# Minibinder mutations against a molybdenum cofactor cytidylyltransferase

Our target is molybdenum cofactor cytidylyltransferase from Clostridia.

Target sequence: MRVYSIILAAGEGRRAGGCKLTKEIKGKPMLEWVVEKASVSDFSGTILVTGKERELGEMLAERYGVVCVYNEKYKEGMSSSLKKGISMLPPDAEGFAVMLGDMPFIEVDTINMLIDEFCKWPEIVVPIFRGKKGHPPIISVRYVEEIFSASGDKGARDVIKKNDRMVRYIEVNDEGTVLDIDFQSDFKVKKI

Starting minibinder: MSFLKELAKAFRELDPDELREAFRIAQRILKSGASEFQRRLFYELMAAYRESLRRRRRRRRRR

Every structure and binding effect we discuss is a computational prediction, with no laboratory measurement behind it.

## Leu30 to Ala and Arg50 to Ile

We begin by changing the binder's Leu30 to Ala and Arg50 to Ile, which is predicted to be damaging. Leu30, in the second helix, rests against target Val67 and Met88. Arg50, in the third, lies against target Ser39 and hydrogen bonds to the backbone of target Ser44. Alanine has less reach and isoleucine cannot make that bond, so either might explain why no reliable pose emerges. The starting design remains the current lead.

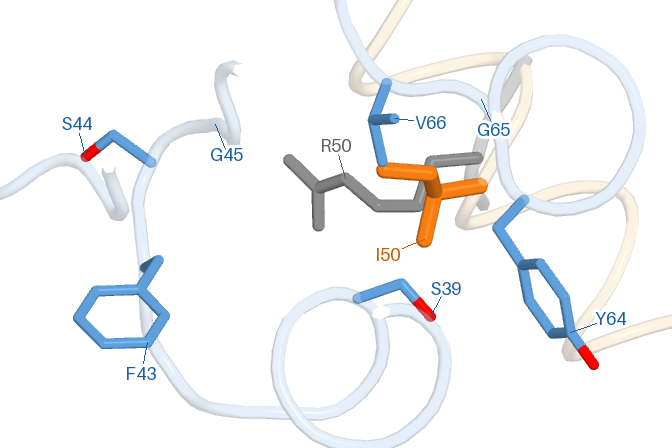
Arg50 to Ile near target Ser39 and Ser44, with the variant laid onto the earlier pose, the old side chain gray, the new one orange and target residues blue. Dashes in these pictures mark polar contacts in a single prediction; the text goes by what most predictions agree on, which may be fewer bonds.

## Arg20 to Gln and Leu30 to Lys

Arg20 to Gln with Leu30 to Lys is expected to reduce affinity. The first mutation removes a positive charge beside target Glu62, and the second brings one to greasy target Val67 and Met88. Both are plausible costs, and the binder's placement becomes uncertain.

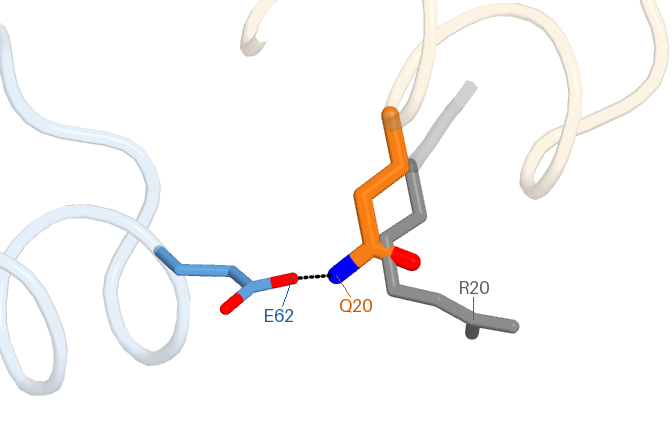
Arg20 to Gln, shown with target Glu62.

## Phe23 to Trp and Arg54 to Pro

Now take Phe23 to Trp and Arg54 to Pro, a pair predicted to be damaging. The binder's Phe23 lies over target Ala61, Glu62 and Gly65, while its Arg54 hydrogen bonds to the backbone of target Ser39 and Ser41. We get no dependable complex. Tryptophan may be too large, and proline may distort the third helix.

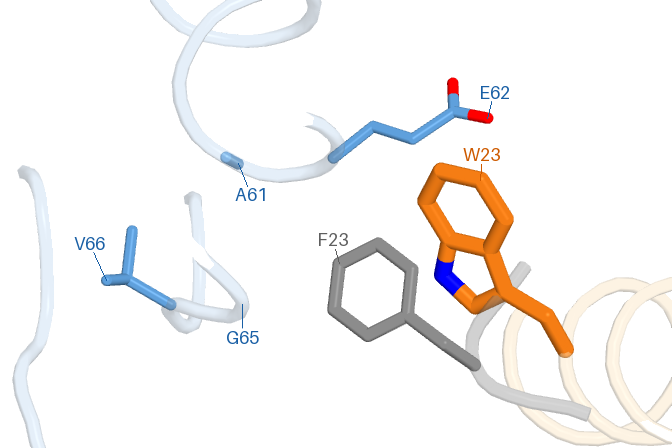
Phe23 to Trp near target Ala61, Glu62 and Gly65, with the variant laid onto the earlier pose.

## Leu30 to Glu and Arg50 to Phe

Combining Leu30 to Glu with Arg50 to Phe is expected to reduce affinity. A carboxylate replaces the leucine facing target Val67 and Met88, and a nonpolar ring replaces the hydrogen bond donor to target Ser44. The pose is unresolved, and either mismatch could be responsible.

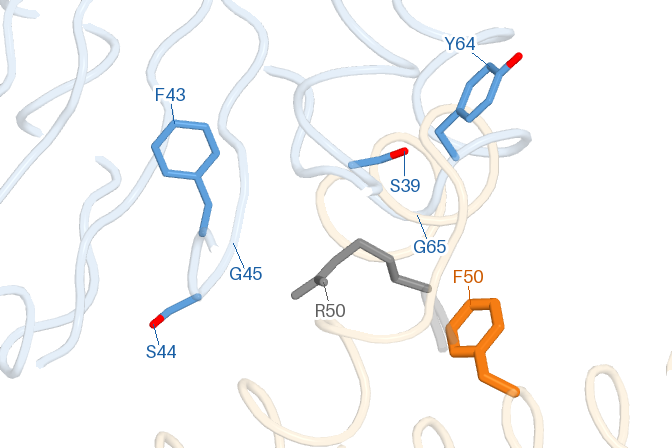
Arg50 to Phe near target Ser39 and Ser44, with the variant laid onto the earlier pose.

## Arg24 to Tyr and Arg50 to Tyr

The variant with Arg24 to Tyr and Arg50 to Tyr is predicted to be damaging. In the binder's second helix, Arg24 forms a salt bridge with target Glu62, which neutral tyrosine cannot keep. At position 50, a rigid ring may struggle to follow arginine's path to the target backbone. No convincing arrangement appears.

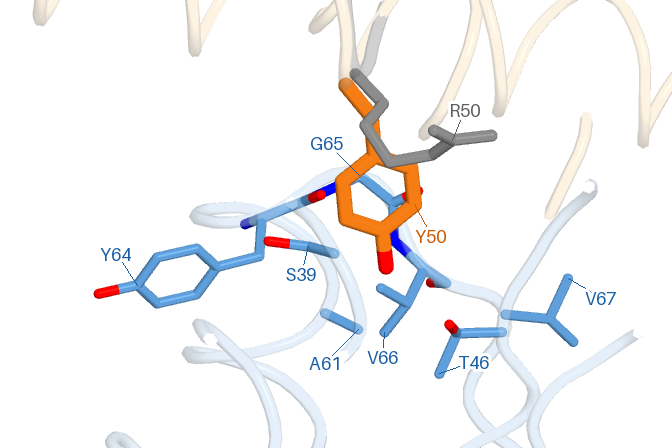
Arg50 to Tyr near target Ser39, Tyr64 and Gly65, with the variant laid onto the earlier pose.

## Phe23 to Ile and Leu30 to Phe

What about Phe23 to Ile with Leu30 to Phe? This is expected to reduce affinity. We lose a flat ring over target Ala61, Glu62 and Gly65, and add bulk beside target Val67 and Met88. Both positions stay hydrophobic, yet the docking becomes unreliable, which suggests that shape matters too.

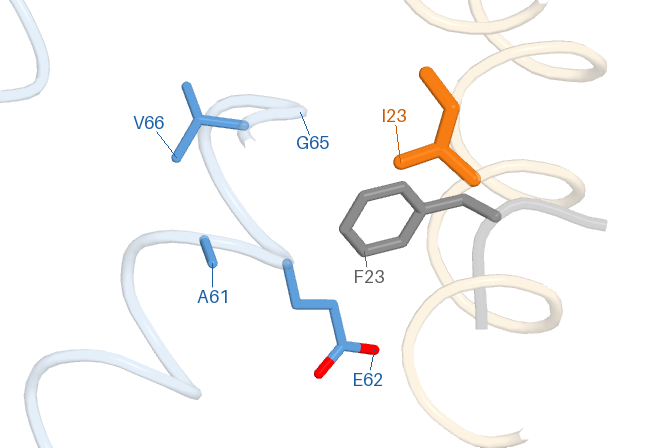
Phe23 to Ile, shown with target Ala61, Glu62, Gly65 and Val66.

## Lys31 to Arg and Tyr43 to Leu

Lys31 to Arg together with Tyr43 to Leu is predicted to be damaging. The binder's Lys31 pairs with target Glu58 but also sits near the like charge of target Arg54. Its Tyr43, in the third helix, touches target Tyr4, Ile47, Val67 and Pro90 and hydrogen bonds to the backbone of target Met88. Without a trustworthy new pose, we cannot tell which change matters.

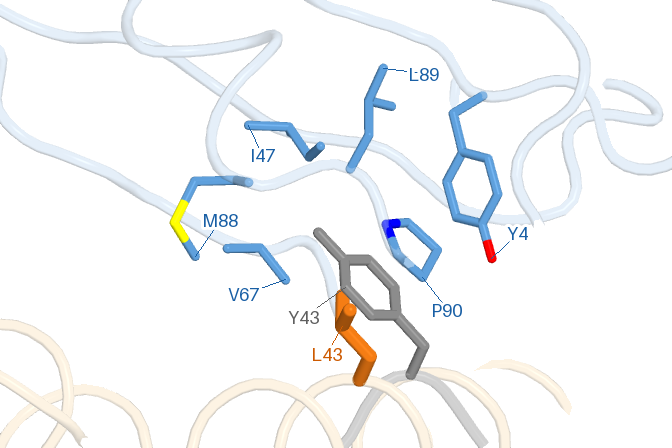
Tyr43 to Leu, shown with target Tyr4, Ile47, Val67, Met88 and Pro90.

## Phe23 to Tyr

Phe23 to Tyr, on its own, is expected to enhance affinity. Phenylalanine offers only packing. Tyrosine still leans on target Glu62, and it adds hydrogen bonds to the backbone of target Glu62 and Val66. That hydroxyl probably explains the gain, even though the binder's Leu30 loses contact with target Val67. This variant becomes the current lead.

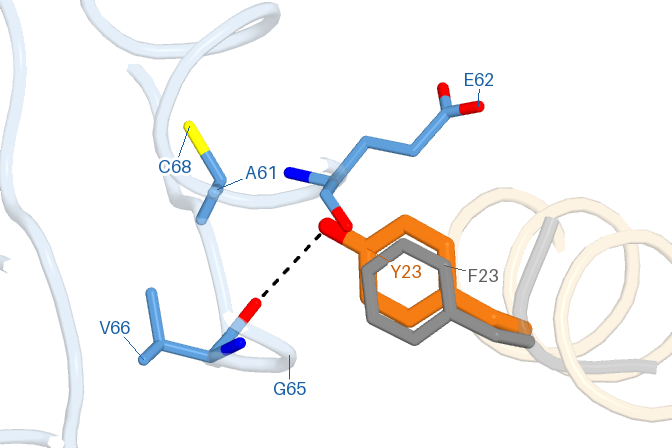
Phe23 to Tyr, shown with target Ala61, Glu62, Gly65 and Val66.

## Tyr23 to His and Arg54 to Lys

From there, Tyr23 to His with Arg54 to Lys is predicted to be damaging. Histidine still finds the target backbone, at Ala61 and Val66, and sits against target Ala61, Glu62 and Gly65. The binder's Lys54, however, only grazes target Ser39 and Val40, losing arginine's bond to the Ser39 backbone. That may be the cost, though the smaller ring at 23 could contribute. We keep Tyr23 and Arg54.

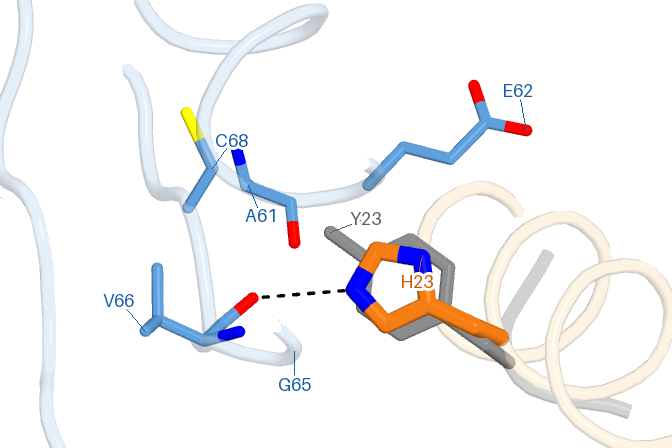
Tyr23 to His, shown with target Ala61, Glu62, Gly65 and Val66.

## Tyr23 to Trp

Tyr23 to Trp is expected to reduce affinity sharply. We give up the hydroxyl that reaches the backbone of target Glu62 and Val66, and no credible pose remains. Since phenylalanine supports a pose without any hydroxyl, tryptophan's bulk is a likely part of the trouble.

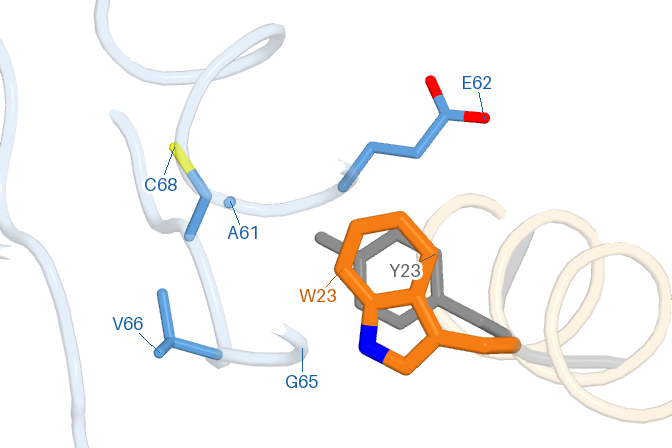
Tyr23 to Trp, shown with target Glu62, Gly65 and Val66.

## Gln27 to Trp and Glu36 to Trp

Changing Gln27 to Trp and Glu36 to Trp is predicted to be severely damaging. The binder's Gln27, in the second helix, hydrogen bonds to the backbone of Cys68 on a target strand. Its Glu36, early in the third helix, touches Pro91 in a target loop. Large rings may crowd either spot, and the binder cannot be placed with confidence.

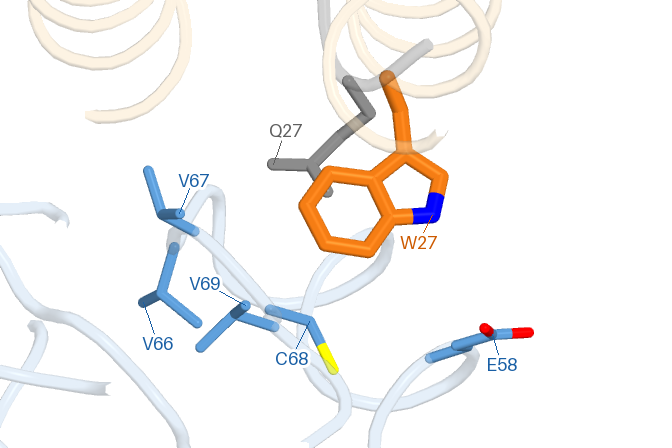
Gln27 to Trp, shown with target Glu58, Val67 and Cys68.

## Phe42 to Tyr and Tyr49 to Phe

Next come Phe42 to Tyr and Tyr49 to Phe, expected to reduce affinity greatly. Both sit in the binder's third helix. One adds a hydroxyl to a ring lying against target Val67, and the other removes the hydroxyl that bonds to the backbone of target Glu62. The pose becomes doubtful, perhaps because a polar group is buried or a hydrogen bond is lost.

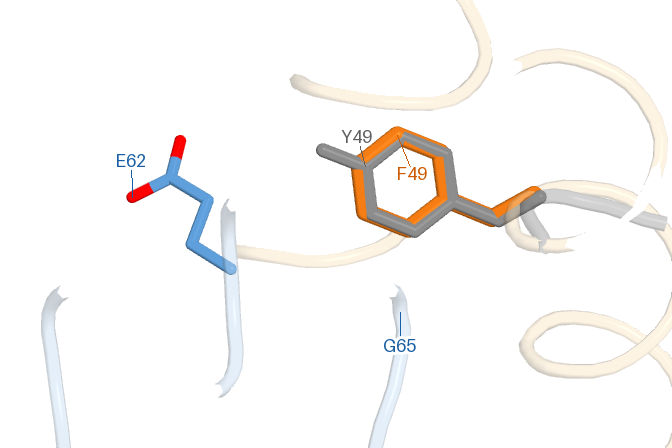
Tyr49 to Phe, shown with target Glu62 and Gly65.

## Arg40 to Glu and Phe42 to Arg

Arg40 to Glu with Phe42 to Arg is predicted to be damaging. The old side chains touch target Pro91 and Val67, respectively, but the variant docks differently. The binder's Glu40 now pairs with target Arg165, and its Arg42 pairs with target Glu123 while pressing against the like-charged target Arg142. Notice that new salt bridges need not mean a better design.

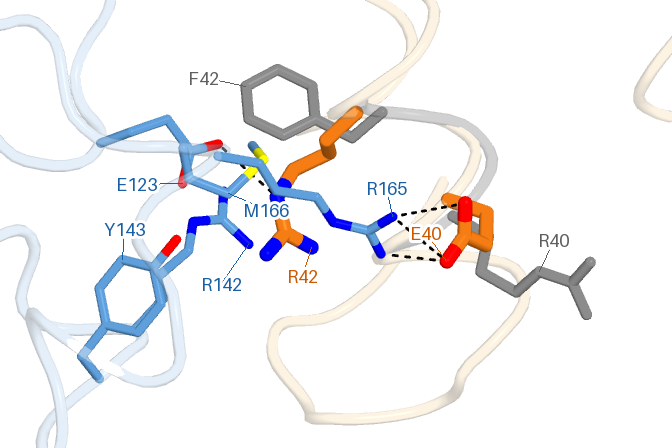
Phe42 to Arg and Arg40 to Glu near target Glu123, Arg142 and Arg165, with the old binder laid onto the new pose.

## Glu36 to Asp

Shortening the binder's Glu36 to Asp is predicted to be advantageous. Both residues touch target Pro91, so the local contact does not explain the result. Elsewhere, the binder's Leu30 regains target Val67, and its Arg50 adds a bond to the backbone of target Gly65, hinting at a small adjustment in fit. Asp36 joins Tyr23 in the current lead.

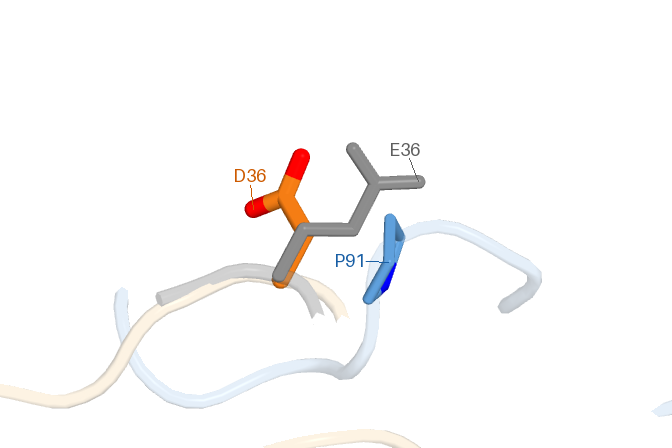
Glu36 to Asp, shown with target Pro91.

## Arg39 to Asn

Arg39 to Asn, in the third helix, is expected to reduce affinity. Arginine merely brushes target Ser87, Leu89, Pro90 and Pro91, whereas asparagine settles against Pro91. The likely costs lie farther away: the binder's Tyr23 loses its bond to target Glu62, its Tyr43 leaves target Ile47, and its Arg50 loses the bond to target Gly65. Arg39 stays.

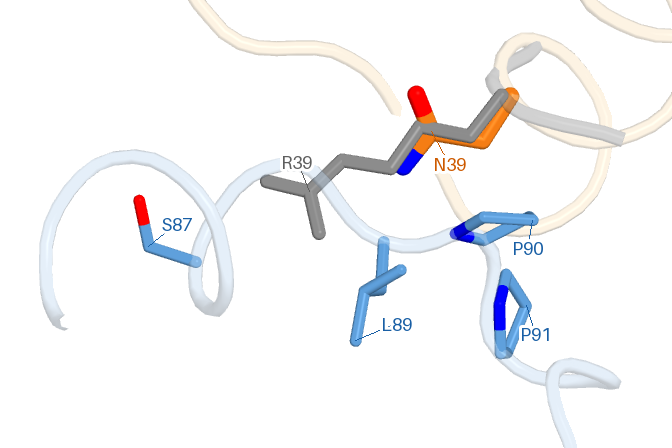
Arg39 to Asn, shown with target Ser87, Leu89, Pro90 and Pro91.

## Arg50 to Gln

Alone, Arg50 to Gln is predicted to be damaging. Glutamine touches target Gly65 and bonds to its backbone, but misses arginine's contacts with target Ser39 and Ser44. The binder's Met46 also slips off target Val67. Arginine's long, polar reach seems valuable here, consistent with the earlier pairs containing isoleucine, phenylalanine or tyrosine.

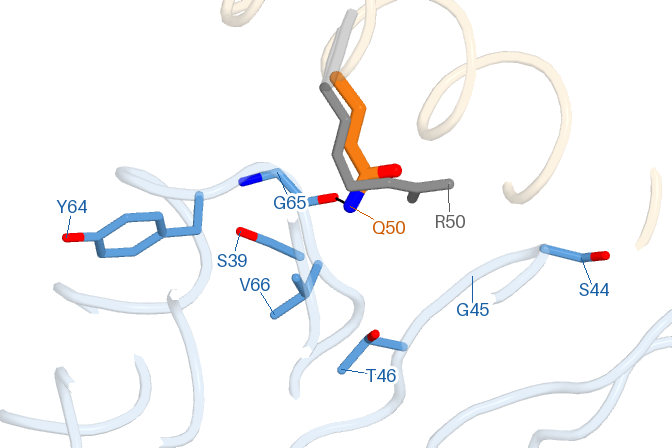
Arg50 to Gln, shown with target Ser39, Ser44 and Gly65.

## Arg40 to Met and Arg56 to Gln

Together, Arg40 to Met and Arg56 to Gln are expected to enhance affinity. Methionine keeps the contact with target Pro91 and extends it to target Asp92, while position 56 has no lasting target contact before or after. Meanwhile, the binder's Arg50 and Arg54 lose their backbone bonds to target Gly65 and Ser39, respectively. Better loop packing could help, as could less positive charge, but we cannot separate the mutations. Both enter the current lead.

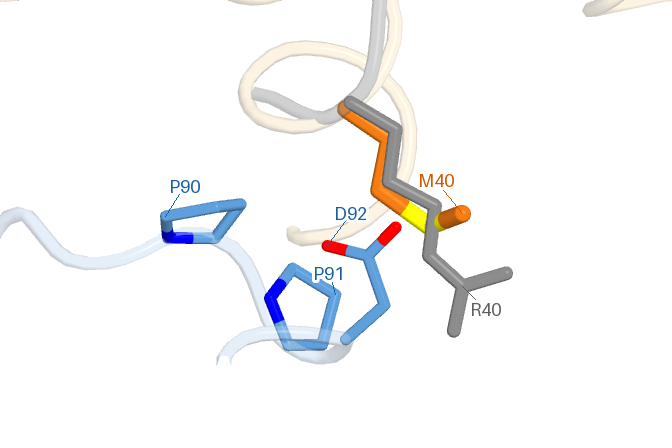
Arg40 to Met, shown with target Pro90, Pro91 and Asp92.

## Tyr43 to Ala and Met46 to Val

Tyr43 to Ala with Met46 to Val is predicted to be advantageous. Of tyrosine's broad contacts, alanine retains only target Pro90. Valine touches target Val66 as well as Val67, where methionine reaches only Val67. The binder's Arg39 now packs against target Pro91, and its Arg50 gains contact with target Gly65 while moving its backbone bond from target Ser44 to Ser39. The smaller pair may let the third helix seat better, though neither mutation can take the credit alone. We carry both forward.

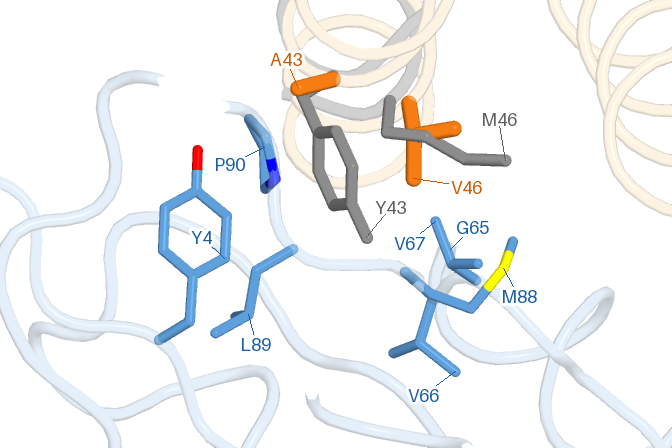
Tyr43 to Ala and Met46 to Val, shown with target Val66, Val67, Met88 and Pro90.

## What this target wants from a binder

That variant is our best overall, with a confidently modelled interface and a large predicted advantage over the start. It carries Tyr23, Asp36, Met40, Ala43, Val46 and Gln56.

Final minibinder: MSFLKELAKAFRELDPDELREAYRIAQRILKSGASDFQRMLFAELVAAYRESLRRQRRRRRRR

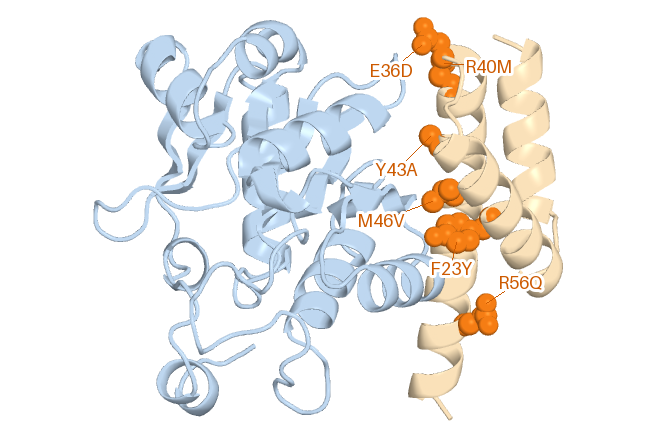
The final complex, with the target pale blue, the binder pale orange and side chains that differ from the start as orange spheres.

The predictions favor side chains that hydrogen bond to the target's backbone. Binder Tyr23 reaches target Ala61, Glu62 and Val66, and binder Arg50 reaches target Ser39, both preferences supported by single mutations. Binder Gln27 and Tyr49 play similar roles at target Cys68 and Glu62, though they are changed only in pairs.

Around these bonds, the models favor modest nonpolar residues: binder Leu30 and Val46 over target Val66, Val67 and Met88, and binder Met40 and Ala43 against the target's Pro90 to Asp92 loop. Beside that loop, binder position 36 prefers aspartate to glutamate, and 39 prefers arginine to asparagine. Complementary charges complete the interface, with binder Arg24, Lys31, Glu44 and Arg61 meeting target Glu62, Glu58, Arg2 and Glu36, respectively.

The predictions argue against tryptophan at binder position 23 and against shortening the arginines at 39 or 50. More tentatively, because the evidence comes from paired mutations, they discourage charge at 30 or 42, bulky rings at 27, 36 or 50, and proline in the third helix.